# Replacements in a nanobody directed at an EthD domain protein

The target is an EthD domain-containing protein from Actinomycetes, and the binder is a nanobody of 113 residues.

Target sequence: MARTIMMVFTNPRSAEQEAEYNAWYNQVHLKELLDVPGVVAATRYRVAEGAGTTEPSHRYVALYEVEGEPAAVFGALATRTADMSMSPALDTEGAQVVFWEAIDGGSLSR

Starting binder sequence: QVQLQESGGGLVQAGGSLRLSCAASGNVPIGSIMGWYRQAPGKEREFVAAIQRTGNAMYADSVKGRFTISRDNAKNTVYLQMNSLKPEDTAVYYCASILRGYWGQGTQVTVSS

Backbone model:
Amino acid sequence: MARTIMMVFTNPRSAEQEAEYNAWYNQVHLKELLDVPGVVAATRYRVAEGAGTTEPSHRYVALYEVEGEPAAVFGALATRTADMSMSPALDTEGAQVVFWEAIDGGSLSR
Amino acid sequence: QVQLQESGGGLVQAGGSLRLSCAASGNVPIGSIMGWYRQAPGKEREFVAAIQRTGNAMYADSVKGRFTISRDNAKNTVYLQMNSLKPEDTAVYYCASILRGYWGQGTQVTVSS
Repeated sequence: MARTIMMVFTNPRSAEQEAEYNAWYNQVHLKELLDVPGVVAATRYRVAEGAGTTEPSHRYVALYEVEGEPAAVFGALATRTADMSMSPALDTEGAQVVFWEAIDGGSLSR
Repeated sequence: QVQLQESGGGLVQAGGSLRLSCAASGNVPIGSIMGWYRQAPGKEREFVAAIQRTGNAMYADSVKGRFTISRDNAKNTVYLQMNSLKPEDTAVYYCASILRGYWGQGTQVTVSS
């Protein structure tokens, strides 16, 4: 895992568009994000159904491993996405982005 | 078709200040992630600042500490406060709704020495 990750929390615009949203995200959007300087890996997650845990405000998160300064990576990402048409199935008004940095001593492996 | 409209550009002496505003036409909500970009003659458009709906902001190194991006969600308006302006800040400034791909027409900022 890189020392910095960027988590992008999103929802489909509607239940009817959820399949379209996931298809676009997996087949188009992740590849576009990997072409942004500093983005080196991408993995998507959804809320696990039936787990009995607290439901978050977003049902999907994309986790990106990034290299470089968060502001520089975000600027490159923002420039690229601002020049493209995004899927109409994406809820653009609810999207949230968070950068996370590794804590020294906060990683163990087996 | 949604258009973003910038205002507040103009001529200012070095060391001066300007405040840019950006609003969507027709009272359409602005996006969750809004940004300002600029383009000087003969140069590529460059990122200046971005702000999320939550108020969290991010800045290019060249403007950090001098520029402040803010938003008023009730007014669907984004602002760029530009202080300590330098001649190299001279450019056309564009507002963008980053995830929606909408751009404004731009407003000229000219900083004289």

The site on the target comprises a helical stretch bearing Phe74, Ala78, Thr81 and Ala82, a loop running through Met86, Thr92, Glu93 and Ala95, and a strand bearing Val97 and Phe99. Numbering is sequential along each chain and follows no antibody scheme. All structures and outcomes here come from a structural model and remain unverified by experiment.

Each step makes several replacements in the baseline, the best binder so far, which is initially the starting sequence.

## Step 1: Ala50Asp, Ile98Val, Leu99Val

This set is predicted to underperform the baseline by a wide margin. In the baseline, Ala50 in CDR2 rests on target Phe74, while Ile98 and Leu99 in CDR3 meet target Ala78 and Thr92. The variant has no reliable pose. A charge beside an aromatic ring and two shortened hydrophobic side chains are plausible causes.

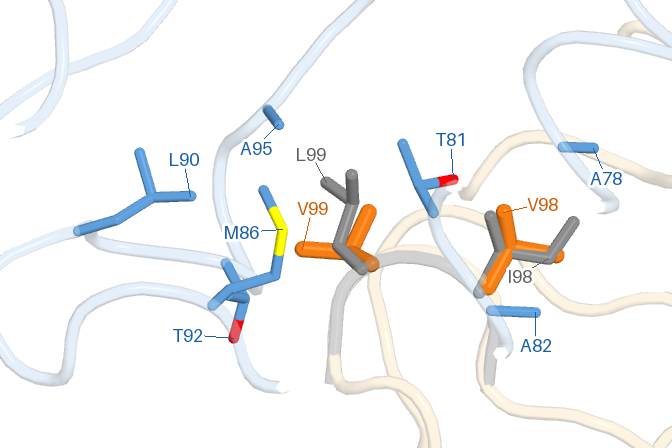
Leu99Val and Ile98Val, laid onto the earlier pose near target Ala78, Thr81 and Thr92, with old side chains gray, new ones orange and target residues blue. Throughout, dashed lines are the polar contacts of just the one model drawn; a bond that most other predictions lack is treated as absent in the text.

## Step 2: Ile30Leu, Ile33Val, Gly101Asp

These replacements seem, in the model, to diminish affinity greatly. In CDR1, position 30 loses a marginal contact with target Glu93, yet Val33 settles against target Phe74, and Asp101 in CDR3 against target Ala82. The contacts do not explain the loss.

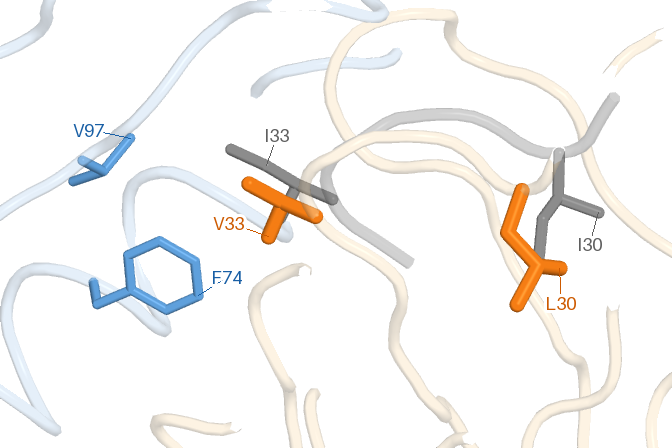
Ile33Val and Ile30Leu, with target Phe74 and Val97.

## Step 3: Ile98Lys, Leu99Arg, Arg100Thr, Gly101Pro

For this rewriting of CDR3, predicted binding worsens sharply. Two hydrophobic contact residues become cations, Arg100 can no longer pair with target Glu93, and proline constrains a flexible backbone. Any of these might contribute, but the model finds no dependable pose to inspect.

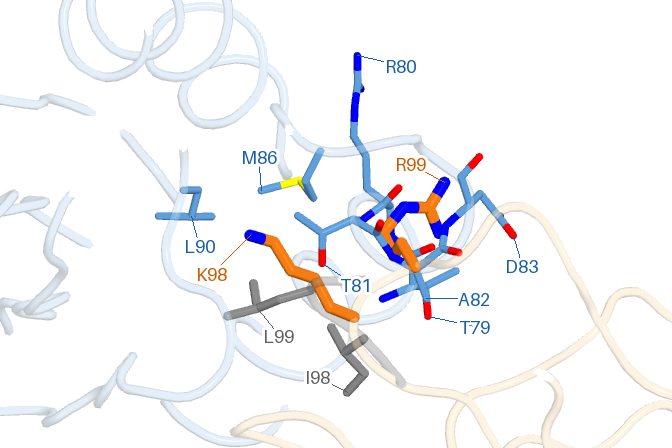
Ile98Lys and Leu99Arg, laid onto the earlier pose near target Thr81, Ala82 and Met86.

## Step 4: Pro29Lys, Ser32Asn, Arg100Asn, Gly101Gln

Following these replacements, the binder is predicted to bind far more strongly. Gly101 only grazes target Ala82, whereas Gln101 hydrogen-bonds to the backbone of target Thr81, Ala82 and Met84 and lies against Met86. Asn100 exchanges a salt bridge for hydrogen bonds to target Thr92 and Glu93. Asn32 keeps serine's bonds to the backbone of target Thr92 and Ala95, and Lys29 makes no lasting contact.

An amide can both donate and accept hydrogen bonds, which suits exposed backbone. Gln101 is thus an attractive explanation, though its effect is not isolated. This variant becomes the baseline.

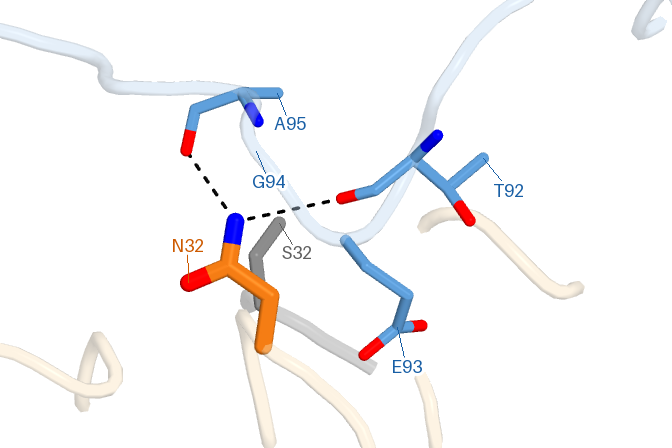
Ser32Asn beside the target loop from Thr92 to Ala95.

## Step 5: Ile30Leu, Gln52His, Ile98Leu, Leu99Ile

This variant is expected to bind much less strongly than the baseline, and its placement is uncertain. Gln52 in CDR2 ordinarily bonds to the backbone of target Val97, which histidine may not reach. The isomer swaps at 98 and 99 also alter branching where the binder meets target Thr81 and Thr92.

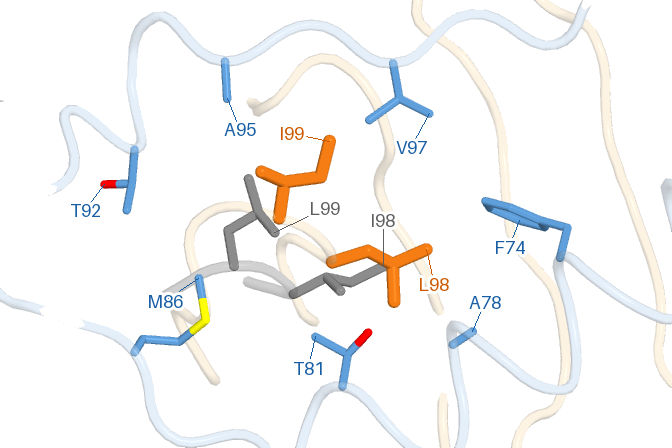
Leu99Ile and Ile98Leu, with target Thr81, Met86 and Thr92.

## Step 6: Tyr59His, Ile98Asn, Leu99Phe

In the prediction, this set falls far short of the baseline. The binder's Phe99 adds target Met86 and Ala95 to its contacts, but Asn98 leaves target Thr81; His59, like tyrosine, only brushes target Ala71. The pose shifts, and backbone bonds from Asn32 to target Thr92 and from framework Tyr37 to target Ala78 disappear. The larger ring may gain its contacts by displacing the binder.

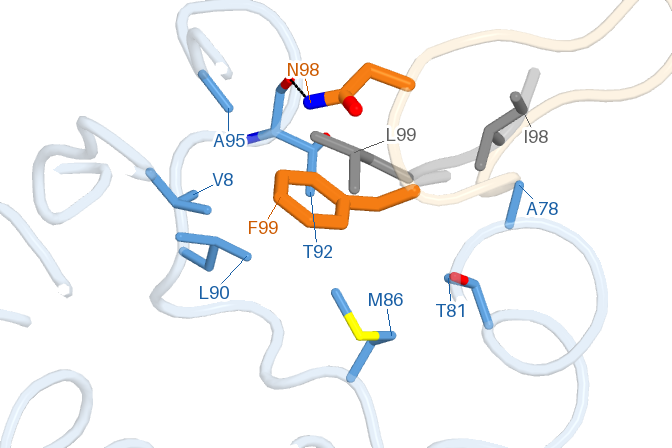
Leu99Phe and Ile98Asn, with target Thr81, Met86, Thr92 and Ala95.

## Step 7: Gly31Leu, Arg53Tyr, Leu99Tyr

These replacements appear to reduce predicted affinity severely. Tyr99 reaches target Val8, Met86 and Val97, among others, and hydrogen-bonds to target His29. The pose again moves, however, and Asn32 trades its hold on the target loop for a bond to the strand. Tyr53 forfeits arginine's salt bridge and backbone bond to target Glu93, and Leu31 finds no stable partner. Extensive packing by one residue apparently cannot repay these losses.

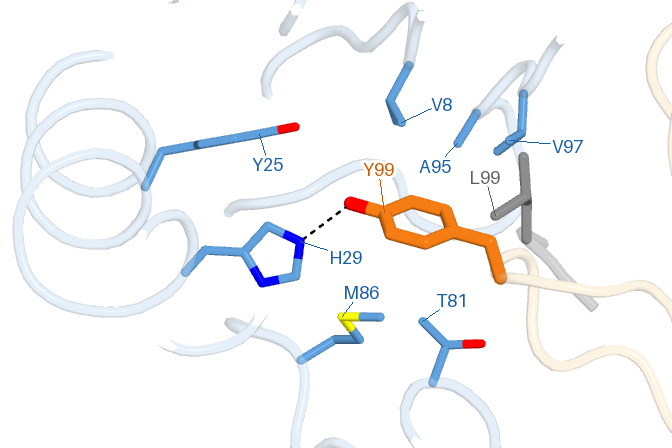
Leu99Tyr with target Val8, His29, Met86 and Val97, the old binder laid onto the new pose.

## Step 8: Val28Phe, Asn32Ser, Asn100Arg, Gln101Gly

With three starting residues restored and phenylalanine at 28, computed binding worsens. Gly101 lacks glutamine's backbone bonds, Arg100 touches target Thr92 without asparagine's hydrogen bonds, and Ser32 bonds to target Thr92 but not Ala95. Position 28 stays clear of the target. This supports the value of the three amides as a group.

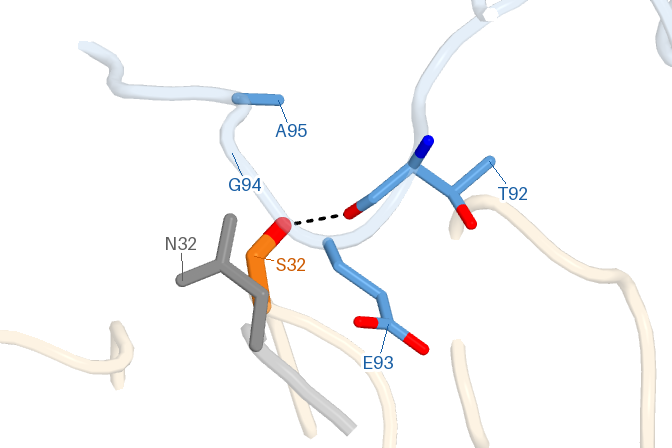
Asn32Ser with target Thr92, Glu93 and Ala95.

## Step 9: Asn32Arg, Met58Arg, Leu99Ile

After these replacements, the binder is predicted to bind far more weakly, with no trustworthy pose. Arginine may be too long for position 32, close against the target loop. At 58, it puts a charge where methionine covers target Ala71, Phe74 and Phe99. Ile99 also reshapes the side chain facing target Thr92.

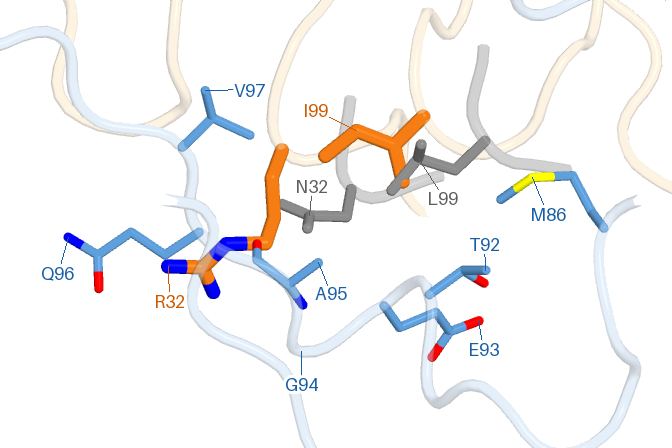
Asn32Arg and Leu99Ile, with target Met86 and Thr92 to Val97.

## Step 10: Asn32Tyr, Arg53Thr, Tyr59Gly

The modelled variant binds much less strongly than the baseline. Tyr32 spreads along target Glu93 to Gln96, keeping the bond to Ala95 but losing that to Thr92. Gly59 remains peripheral. Thr53 falls out of contact and Asn100 loses a hydrogen bond, so target Glu93 is deprived of two polar partners, a likely cost.

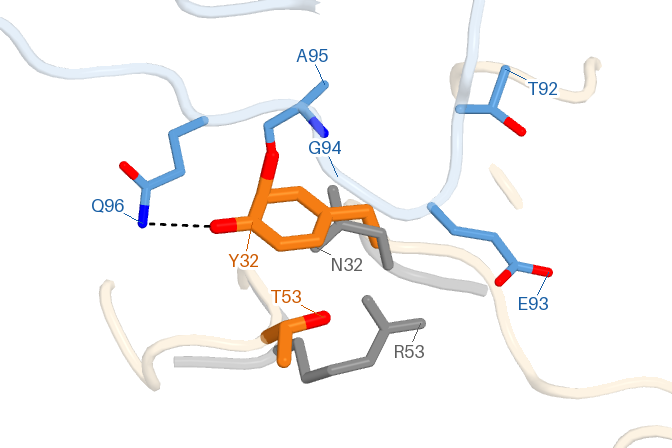
Asn32Tyr and Arg53Thr, with target Thr92 to Gln96.

## Step 11: Arg53Tyr, Ile98Tyr, Asn100Glu

This set is expected to underperform the baseline. Tyr53 bonds to target Gln96 instead of Glu93, Tyr98 contacts target Ala78 instead of Thr81, and Glu100 retains only the bond to target Thr92. Removing a cation and adding an anion probably suits this acidic loop poorly.

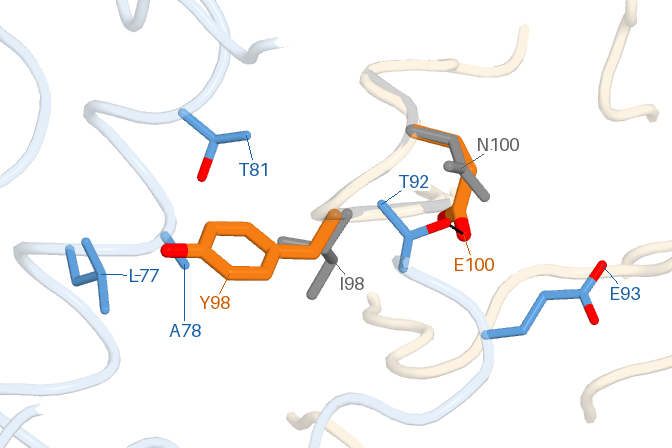
Ile98Tyr and Asn100Glu, with target Ala78, Thr81, Thr92 and Glu93.

## Step 12: Lys29Thr, Asn32Ala, Met34Ala

These CDR1 replacements seem to enhance predicted affinity. Unlike lysine, Thr29 touches target Glu93 and hydrogen-bonds to it, although Asn100 loses its own bond to that residue. Ala32 fits against target Glu93 and Ala95 and bonds to Thr92 from backbone to backbone, so an amide side chain appears dispensable here. Position 34 lies outside the interface before and after. This variant becomes the baseline.

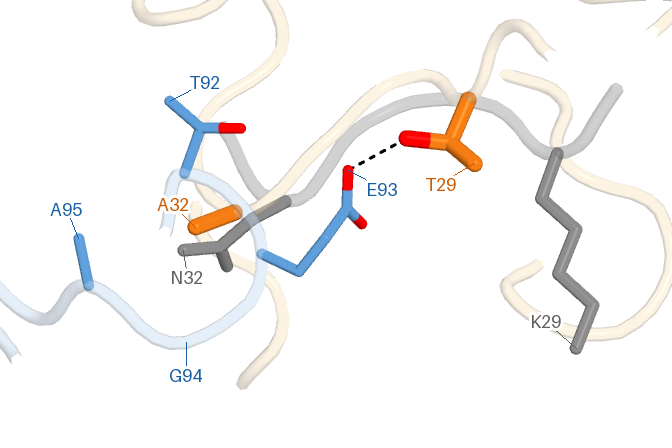
Asn32Ala and Lys29Thr, with target Thr92 to Ala95.

## Step 13: Ala50Gly, Leu99Ile, Asn100Asp, Gln101Leu

For this combination, predicted binding worsens greatly. Leu101 touches target Thr81 and Met86 but cannot reproduce glutamine's hydrogen bonds, and Gly50 nearly loses target Phe74. Ile99 and Asp100 preserve their contacts with target Thr92, but the salt bridge from Arg53 to target Glu93 disappears. Lost polar interactions may well dominate.

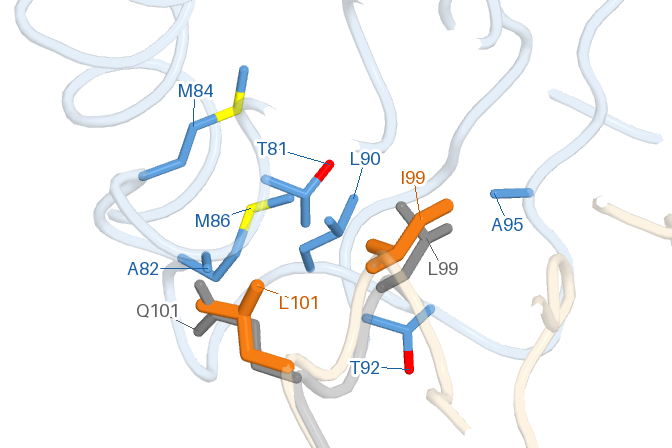
Gln101Leu and Leu99Ile, with target Thr81, Met84, Met86 and Thr92.

## Step 14: Ile30Leu, Arg53Lys, Met58Phe

Following these replacements, the binder is expected to bind more strongly. Lys53 keeps both the salt bridge and the backbone bond to target Glu93, while position 30 remains out of contact. Phe58 gives up methionine's contact with target Ala71 but sets a ring against target Phe74 and Phe99, and Ile33 now meets Phe74 too. Aromatic packing plausibly outweighs the loss of Gln101's bond to target Ala82. This variant becomes the baseline.

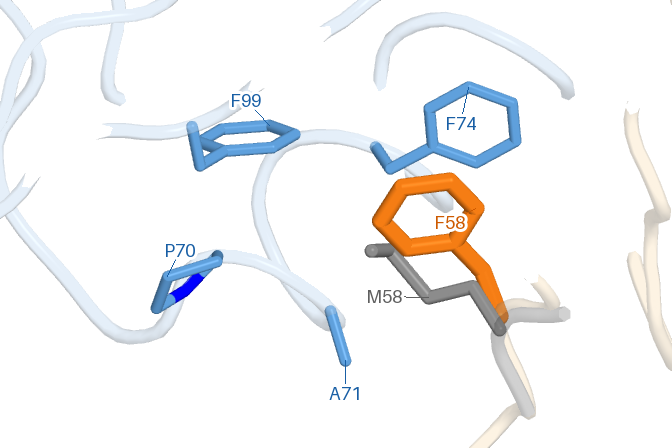
Met58Phe with target Ala71, Phe74 and Phe99.

## Step 15: Thr29Asp, Asn56Leu, Gln101Tyr

This variant is computed to bind far less strongly than the baseline. Asp29 puts a like charge where threonine bonds to target Glu93, and the Lys53 salt bridge is lost. Tyr101 leans on target Thr81 without glutamine's backbone bonds, while Leu56 merely skims target Val97. Repulsion and missing hydrogen bonds probably act together.

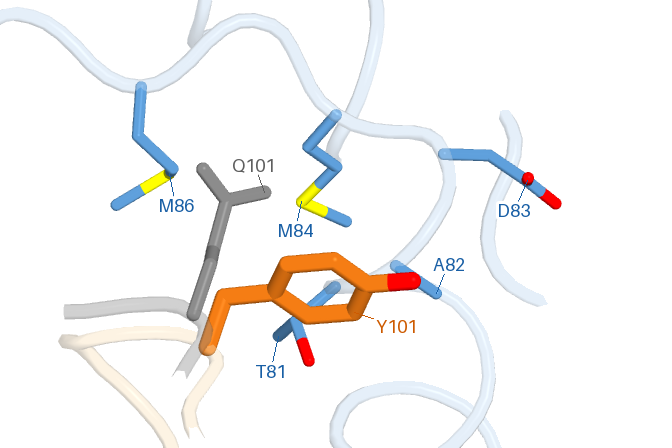
Gln101Tyr with target Thr81, Met84 and Met86.

## Step 16: Ile33Phe, Phe58Tyr, Ile98Asp

This set is predicted to fall well below the baseline, a large loss. Tyr58 keeps both aromatic partners, and Phe33 adds target Val97 to its contact with Phe74. Asp98, however, leaves target Thr81 to bond with Thr92, bringing its charge near Glu93. Thr29 and Ala32 lose packing on that glutamate, and Ala32 its backbone bond, suggesting that repulsion or added bulk unseats CDR1.

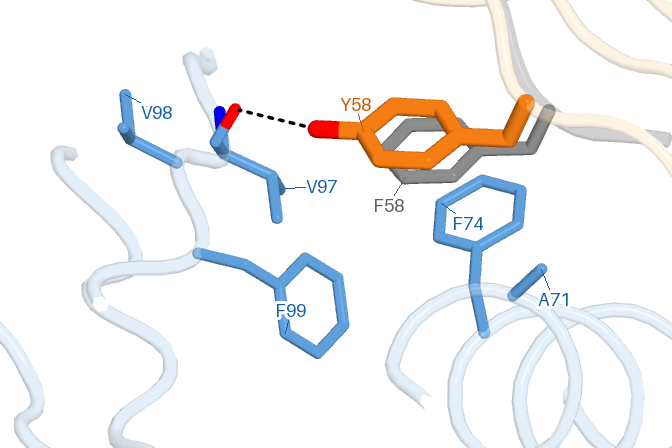
Phe58Tyr with target Phe74, Val97 and Phe99.

## The resulting binder

The best design is that of step 14, which carries forward the gains of steps 4 and 12. It is predicted to bind far better than the starting nanobody, through a confidently modelled interface.

Final binder sequence: QVQLQESGGGLVQAGGSLRLSCAASGNVTLGAIAGWYRQAPGKEREFVAAIQKTGNAFYADSVKGRFTISRDNAKNTVYLQMNSLKPEDTAVYYCASILNQYWGQGTQVTVSS

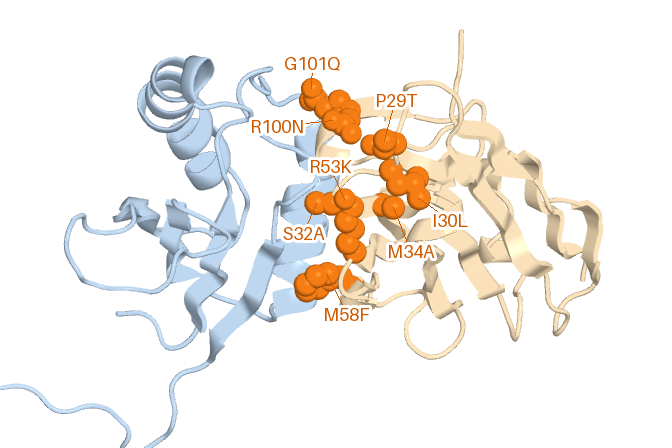
The final complex, with the target pale blue, the binder pale orange and side chains that differ from the start as orange spheres.

## What the target asks of a binder

Because replacements always come in groups, preferences at single positions are inferences.

At the target loop around Thr92 and Glu93, the predictions favor a cation at binder position 53, neutral hydrogen-bonding residues at 29 and 100, and a compact residue at 32. Along target Thr81 to Met86, they favor Gln101, whose amide engages the backbone. Over target Phe74 and Phe99, they favor nonpolar cover from Phe58, with Ile33, Phe47 and Ala50 also meeting Phe74. Tyr37 and Gln52 supply backbone bonds to target Ala78 and Val97, and Trp103 rests on target Ala82.

Ile98 and Leu99 are best retained, since every set that alters either fares worse. The predictions disfavor acidic residues near target Glu93, charges against the aromatic patch, and bulky residues at 32 or 99, whose added contacts, where a pose emerges, coincide with the loss of existing hydrogen bonds.